Shaping a nanobody against a bacterial FeoA-like protein

A proline in a loop, just past a strand bearing a glutamate and a valine, was the landmark of this site. It belonged to our target, a bacterial ferrous iron transporter FeoA-like domain-containing protein, and the binder was a nanobody. Every structure and binding effect I describe came from computation, with nothing measured at the bench.

The target sequence: MNLDEAKKGQLIKVTRIKDDLTRMQAIRLGIAEGSVVTCREIVPAGPVVVARNKQEIAIGRSLARTISVEPY

The starting nanobody: EVQLLESGGGEVQPGGSLRLSCAASGFTISSYSMSWYRQAPGKQREWVSHITTRGNTFYAESVKGRFTISRDNAKNTLYLQMSSLRAEDTAVYYCARHDYYYGRTNLVWGQGTLVTVKP

Predicted structure:
């Protein structure tokens, strides 16, 4: 599934980011293939808020649609 | 009864500033994530800003650096400080409370307050 399809509270692992530009954008946010995050919030028509360690990160929907994840 | 009442909208010149308020009743504002949305005439409602229960703030790219979301827990009120306003910021602004119910996000909406930036 894609990151924008996650639900609040779900622990997920990033499995694939398709292209280099998208991967670079994700890395600047602290997200890479193999990252494990908790989906904290799905802001309707807005970002997906995930938590990694103690840090909350907002990932825009267009980027989130390009990030493949699986339940962890 | 849960209610959200926006105020502070009005007409402003380009480059001007406004502070929008969203008075909450029937719940404690710090217990919920809160957002501002806006809807320009003929367009779909779009997300503007979000504050989490932990106090972390996030902004749409189009307003980043110009808008600041905050809350005053003693007054149970959410704010949106808007500066460097542009014509494209003209819209009805809504505050929203994020409810999570059976794994889904539901929004509780205010009535909206109109912001008009003169061309």
């Amino acid at each position: 599934m894609n990151l924008d399809e996650a639900k609040k509270g779900q622990l997920i692992k990033v499995t694939r980011i398709k292209d280099d530009l998208t991967r670079m954008q994700a890395i600047r946010l602290g997200i890479a293939e193999g990252s494990v995050v908790t989906c904290r919030e799905i802001v309707p028509a807005g970002p997906v808020v995930v938590a990694r360690n103690k840090q909350e990160i907002a990932i825009g929907r267009s980027l989130a649609r390009t990030i493949s994840v699986e339940p962890y | 009864e849960v209610q959200l009442l926006e105020s502070g909208g009005g007409e402003v010149q380009p480059g001007g500033s406004l502070r929008l308020s969203c008075a909450a009743s029937g719940f404690t504002i710090s217990s919920y994530s809160m957002s501002w949305y806006r809807q320009a005439p003929g367009k779909q409602r779009e997300w503007v800003s979000h504050i989490t229960t932990r106090g972390n703030t996030f902004y749409a790219e189009s307003v980043k650096g110009r808008f600041t979301i905050s809350r005053d827990n003693a007054k149970n009120t959410l704010y949106l400080q808007m500066s460097s306003l542009r014509a494209e910021d003209t819209a009805v602004y809504y505050c929203a409370r994020h409810d999570y119910y059976y794994g889904r996000t539901n929004l509780v909406w205010g009535q909206g307050t109109l912001v008009t930036v003169k061309p």

Numbering ran sequentially along each chain, with no antibody scheme. At the outset, the nanobody's Tyr37, Thr105 and Leu107 gathered around that proline, the target's Pro44, while CDR2 reached the target's Glu41 and Glu56. Each trial changed the current lead, meaning the best nanobody up to that point.

Trial 1. We began with proline in place of Thr53 in CDR2 and glycine in place of Thr105 in CDR3. Thr53 had no lasting target contact, whereas Thr105 hydrogen-bonded to the target's Ile42 backbone and rested against its Pro44. The pair was predicted to be very harmful. Neither new residue engaged the target. Losing the Thr105 contacts was a likely cause, though proline may also have distorted CDR2.

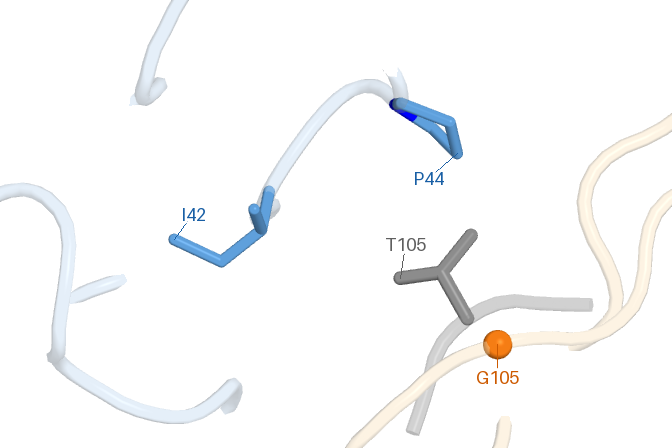
Glycine in place of Thr105 beside the target's Ile42 and Pro44, with the old side chain gray, the new residue orange and target residues blue. Throughout, dashed lines are the polar contacts of just the one model drawn; the description keeps to bonds found in a majority of the models.

Trial 2. Next came valine in place of Ser35, a CDR1 residue that only grazed the target's Val43. This was predicted to be harmless, but offered no gain and was not kept. Valine settled against Val43, while the nanobody's Trp47 lost that contact and its His50 lost a hydrogen bond to the target's Glu41. Gains and losses perhaps cancelled.

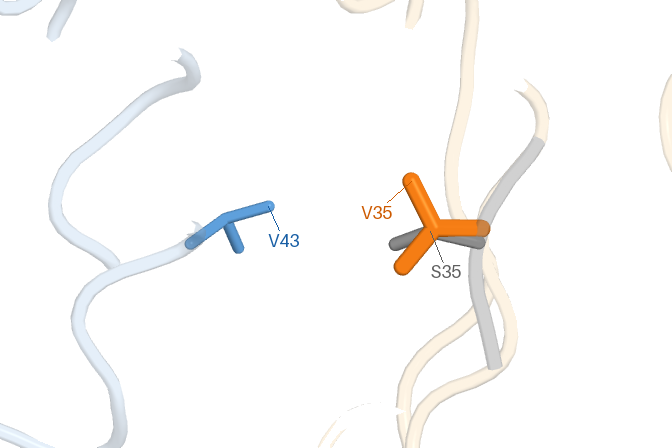
Valine in place of Ser35, with the target's Val43.

Trial 3. CDR2 received arginine in place of Thr52, which had touched and hydrogen-bonded to the target's Glu56. The prediction was a harmless change, leaving the current lead in place. Arginine formed salt bridges with the target's Glu41 and Glu56, an attraction that may only have repaid the cost of fitting a longer side chain.

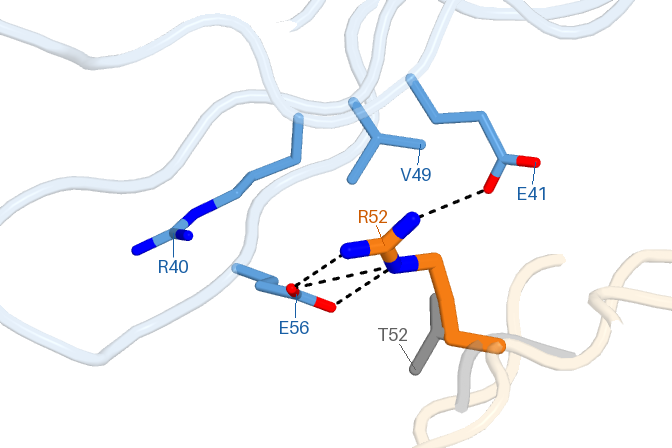
Arginine in place of Thr52, among the target's Arg40, Glu41, Val49 and Glu56.

Trial 4. Histidine in place of Ser33 in CDR1 came with glutamate in place of Tyr100 in CDR3. Both old residues had hydrogen-bonded to the target's Glu41, and the tyrosine also lay against its Lys8. Together they were predicted to be severely harmful. No reliable binding arrangement emerged, so crowding or charge repulsion near Glu41 remained only a guess.

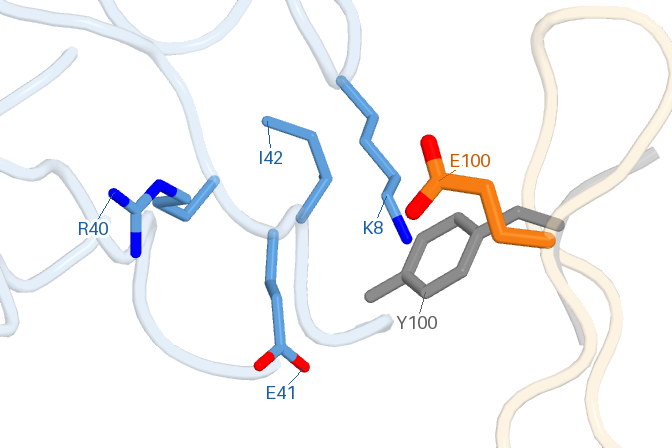
Glutamate in place of Tyr100, laid onto the earlier design's pose, with the target's Lys8, Arg40, Glu41 and Ile42.

Trial 5. Here we had serine in place of Arg54, a CDR2 residue that leaned on the target's Glu56 but sat near the like charge of its Arg40. The change was predicted to be harmful. Serine did hydrogen-bond to Glu56, but arginine's reach and positive charge beside that acid were probably worth more, even with some repulsion.

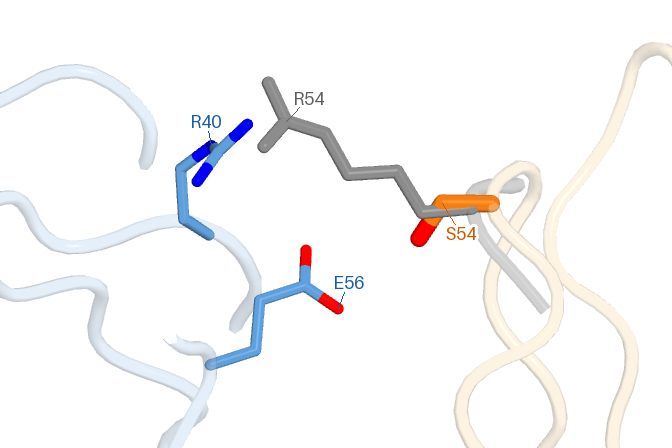
Serine in place of Arg54, near the target's Arg40 and Glu56.

Trial 6. The same position then took glycine in place of Arg54, removing the side chain that lay by the target's Glu56 and Arg40. This too was predicted to be harmful. Glycine held no persistent contact, which again suggested that arginine contributed more than it cost.

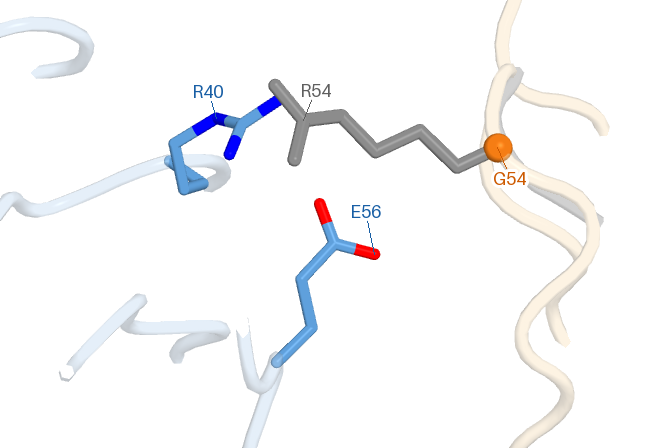
Glycine in place of Arg54, near the target's Arg40 and Glu56.

Trial 7. Further along CDR2 came histidine in place of Phe58, whose ring had covered the target's Val49, Glu56, Ile57 and Ala58. A harmful effect was predicted. Of those partners, histidine retained only Ala58, and contacts shifted elsewhere. A smaller, polar ring presumably suited this largely hydrophobic patch less well.

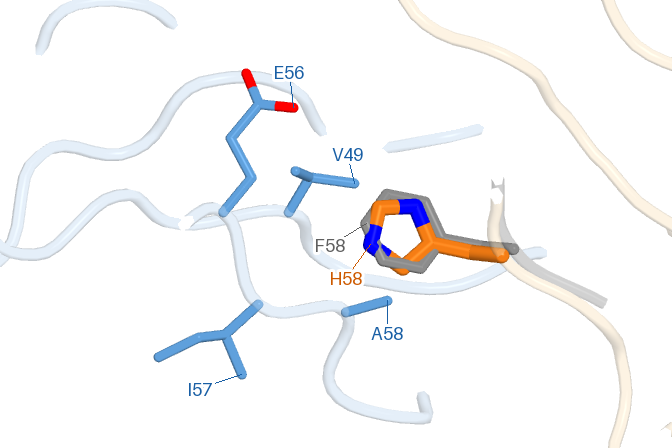
Histidine in place of Phe58, with the target's Val49, Glu56, Ile57 and Ala58.

Trial 8. CDR3 took leucine in place of His98, which had rested on the target's Val43. This was predicted to be helpful, and the variant became the current lead. Leucine touched the same valine, so the benefit probably came from a better chemical match: hydrocarbon against hydrocarbon, with no polar ring nitrogens to bury.

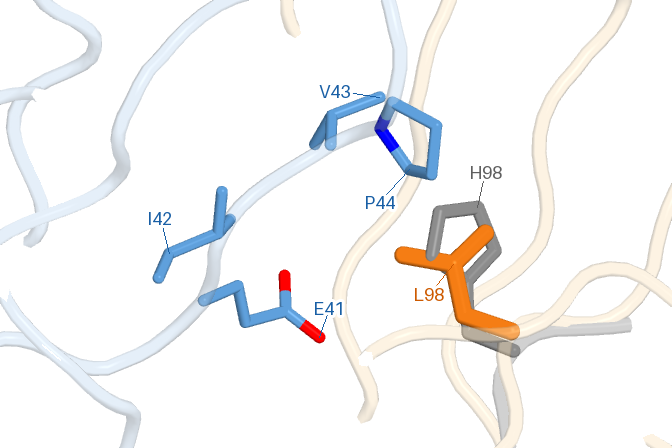
Leucine in place of His98, along the target's Glu41, Ile42, Val43 and Pro44.

Trial 9. With Leu98 carried forward, we saw glutamine in place of Thr52, a hydrogen-bond partner of the target's Glu56. It was predicted to be very harmful. Glutamine bonded to both Glu41 and Glu56 of the target, yet the nanobody's Arg54 and Phe58 lost their packing against the target's Glu56 and Ile57, respectively. Extra length may have disturbed these neighbours, without the compensating charge arginine had brought.

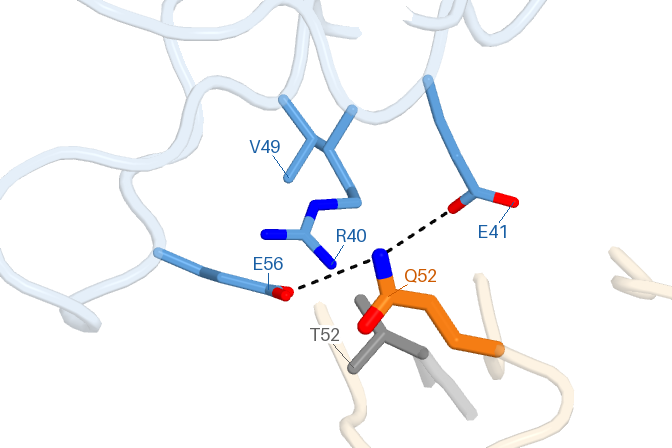
Glutamine in place of Thr52, among the target's Arg40, Glu41, Val49 and Glu56.

Trial 10. Then came aspartate in place of Tyr100, whose ring lay against the target's Lys8 and Glu41. The swap was predicted to be harmless, and the current lead stood. Aspartate made a salt bridge with Lys8, while one between the nanobody's Arg54 and the target's Glu56 disappeared. That looked like an even trade.

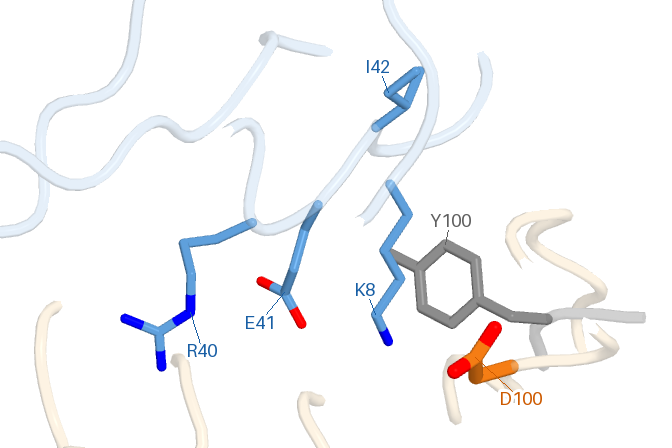
Aspartate in place of Tyr100, with the target's Lys8, Arg40, Glu41 and Ile42.

Trial 11. Late in CDR3 came phenylalanine in place of Leu107, which had nestled against the target's Pro44. The predicted effect was strongly harmful. The ring still met Pro44, but the nanobody's Thr105 lost its hydrogen bond to the target's Ile42 backbone. The added bulk likely pushed the loop out of position.

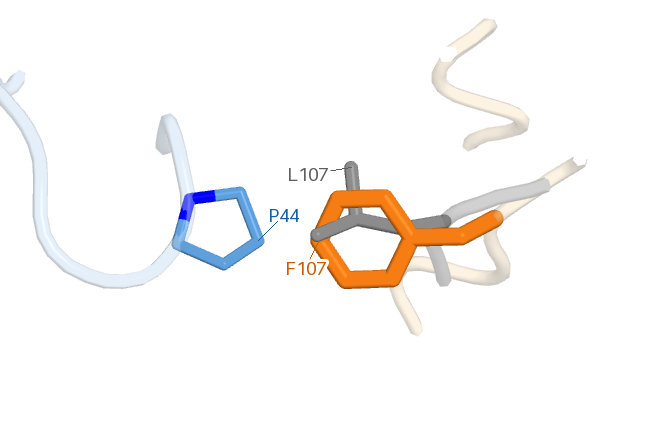
Phenylalanine in place of Leu107, beside the target's Pro44.

Trial 12. This trial combined arginine in place of Ser35, which had just brushed the target's Val43, with phenylalanine in place of Tyr100, which had touched its Lys8 and Glu41. The combination was predicted to be very harmful, and the nanobody could not be placed with confidence. A large charged group beside Val43 was a plausible cause, but neither change was tested alone.

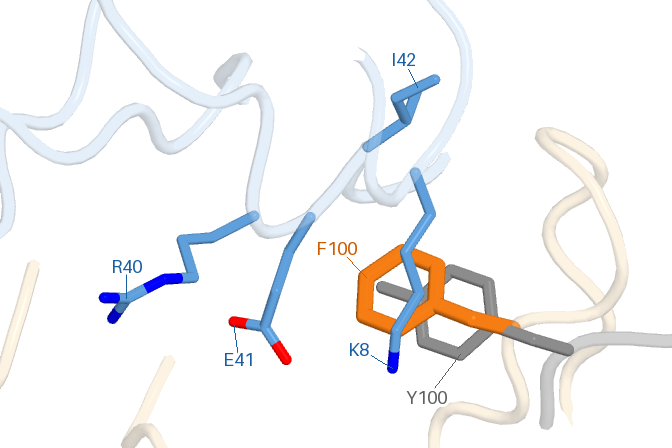
Phenylalanine in place of Tyr100, laid onto the earlier design's pose, with the target's Lys8, Arg40, Glu41 and Ile42.

Trial 13. CDR1 received glycine in place of Ser33, whose hydroxyl had hydrogen-bonded to the target's Glu41. The change was predicted to be helpful and joined the current lead. Glycine scarcely reached Glu41, but the nanobody's Thr52 now touched that glutamate and the Thr53 backbone hydrogen-bonded to it. Its Tyr100 also bonded to the target's Ile42 backbone. Removing a side chain apparently let Glu41 settle against CDR2.

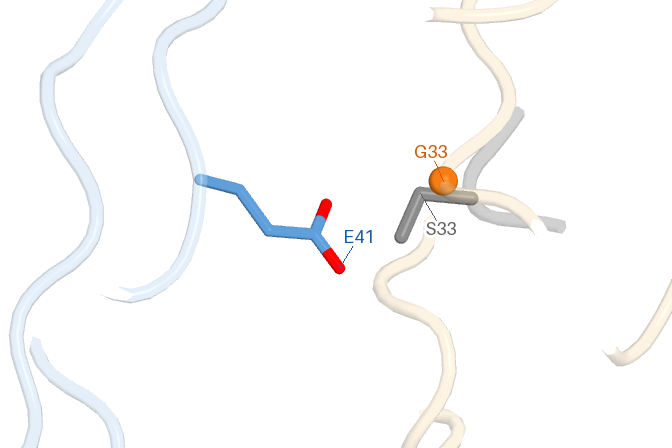
Glycine in place of Ser33, beside the target's Glu41.

Trial 14. Next was histidine in place of Thr52, which by now touched the target's Glu41, Val49 and Glu56 and hydrogen-bonded to the last. This was predicted to be severely harmful. There was no dependable complex to inspect, though a rigid ring was plausibly too large for that space.

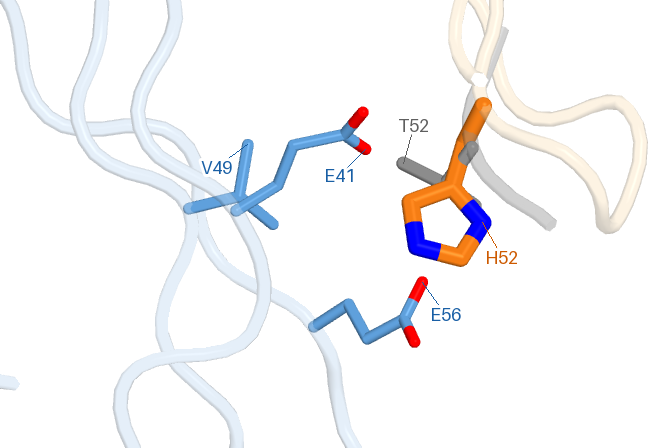
Histidine in place of Thr52, with the target's Glu41, Val49 and Glu56.

Trial 15. CDR3 took isoleucine in place of Leu98 and serine in place of Tyr100. Leucine had rested on the target's Val43, while tyrosine touched its Lys8 and bonded to its Ile42 backbone. The pair was predicted to be harmful. Isoleucine additionally reached the target's Glu41 and Pro44, and serine kept Lys8 but lost the backbone bond. The nanobody's His50 and Thr53 also lost their hydrogen bonds to Glu41, so lost polar contacts may have outweighed broader packing.

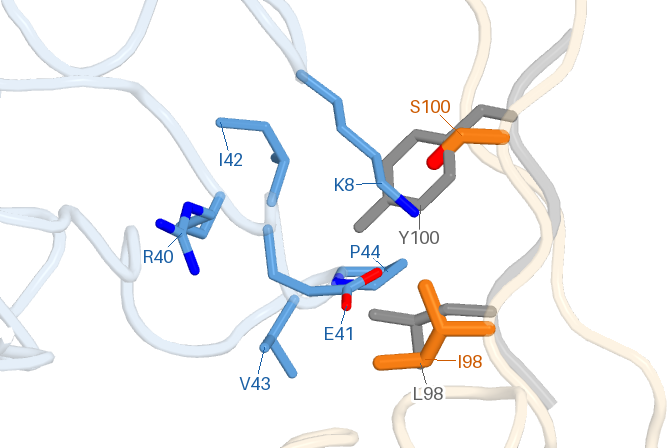
Isoleucine in place of Leu98 and serine in place of Tyr100, with the target's Lys8 and Arg40 through Pro44.

Trial 16. Also in CDR3 came aspartate in place of Tyr102 and serine in place of Asn106. Neither old residue had consistently touched the target. Predicted to be helpful, both changes entered the current lead. Asp102 formed a salt bridge with the target's Lys7, and neighbouring Gly103 made a backbone-to-backbone hydrogen bond with the target's Lys8. Charge pairing was the likeliest explanation, although Ser106, still without a steady partner, might have influenced the loop's shape.

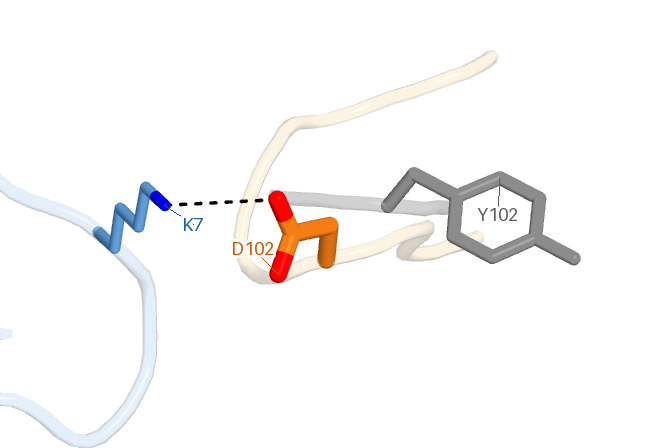
Aspartate in place of Tyr102, beside the target's Lys7.

Trial 17. Tyrosine in place of Asp102, the partner of the target's Lys7, came with valine in place of Leu107, which lay against its Pro44. The result was predicted to be very harmful. The salt bridge and the nanobody's Gly103 backbone bond vanished, while valine still reached Pro44. Those losses probably mattered, but the shorter side chain could have shared the blame.

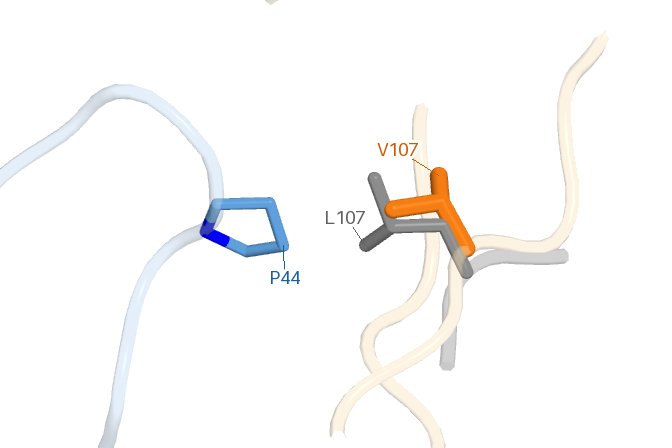
Valine in place of Leu107, beside the target's Pro44.

Trial 18. Asparagine in place of Gly33 was paired with glutamate in place of Thr105. Glycine had skimmed the target's Glu41, and threonine had bonded to its Ile42 backbone and touched its Pro44. A strongly harmful effect was predicted. Asparagine hydrogen-bonded to Glu41, but the nanobody's Thr52 and Thr53 lost their hold on it. Glu105 touched Ile42 and Pro44 without the backbone bond. Either disruption could have explained the outcome.

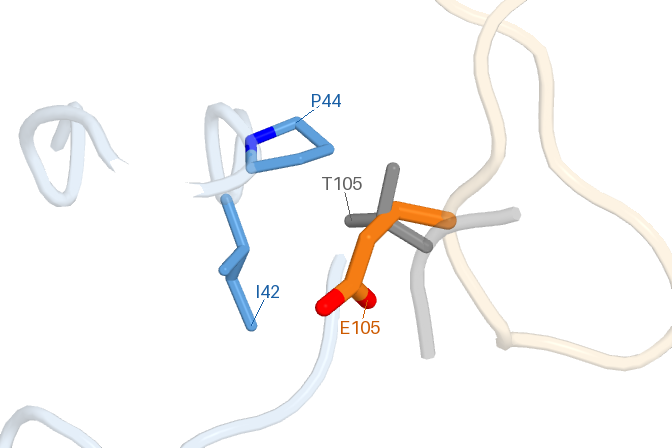
Glutamate in place of Thr105, beside the target's Ile42 and Pro44.

The best design was therefore the one from trial 16, predicted to be far better than the start. It carried glycine in place of Ser33, leucine in place of His98, aspartate in place of Tyr102 and serine in place of Asn106.

Its sequence: EVQLLESGGGEVQPGGSLRLSCAASGFTISSYGMSWYRQAPGKQREWVSHITTRGNTFYAESVKGRFTISRDNAKNTLYLQMSSLRAEDTAVYYCARLDYYDGRTSLVWGQGTLVTVKP

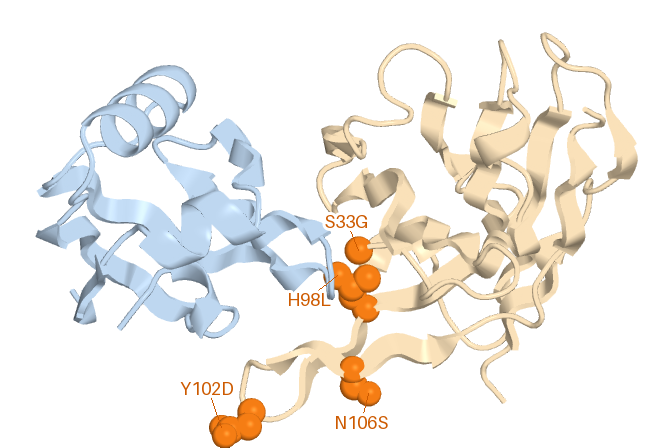
The whole final complex, with the target pale blue, the nanobody pale orange and the side chains that differ from the start as orange spheres.

So what did this target want? The predictions favored well-fitted hydrophobic side chains on its nonpolar surfaces: the binder's Leu98 against the target's Val43, Leu107 against its Pro44, and Phe58 over the patch around its Val49. The framework's Tyr37 and Trp47 completed that cover, though neither was varied.

Around the target's Glu41 and Glu56, they favored glycine at binder position 33, a compact threonine at 52 and arginine at 54, with His50, Asn56 and the Thr53 backbone supplying hydrogen bonds. In CDR3, on evidence from paired changes, they favored Thr105 bonded to the target's Ile42 backbone and an acid at 102 facing its Lys7. Binder position 100 accepted tyrosine or aspartate beside the target's Lys8.

The predictions disfavored glutamine or histidine at binder position 52, very small residues at 54, histidine at 58 and phenylalanine at 107. Above all, they gave no reward for a new side-chain contact that came at the expense of a backbone hydrogen bond nearby.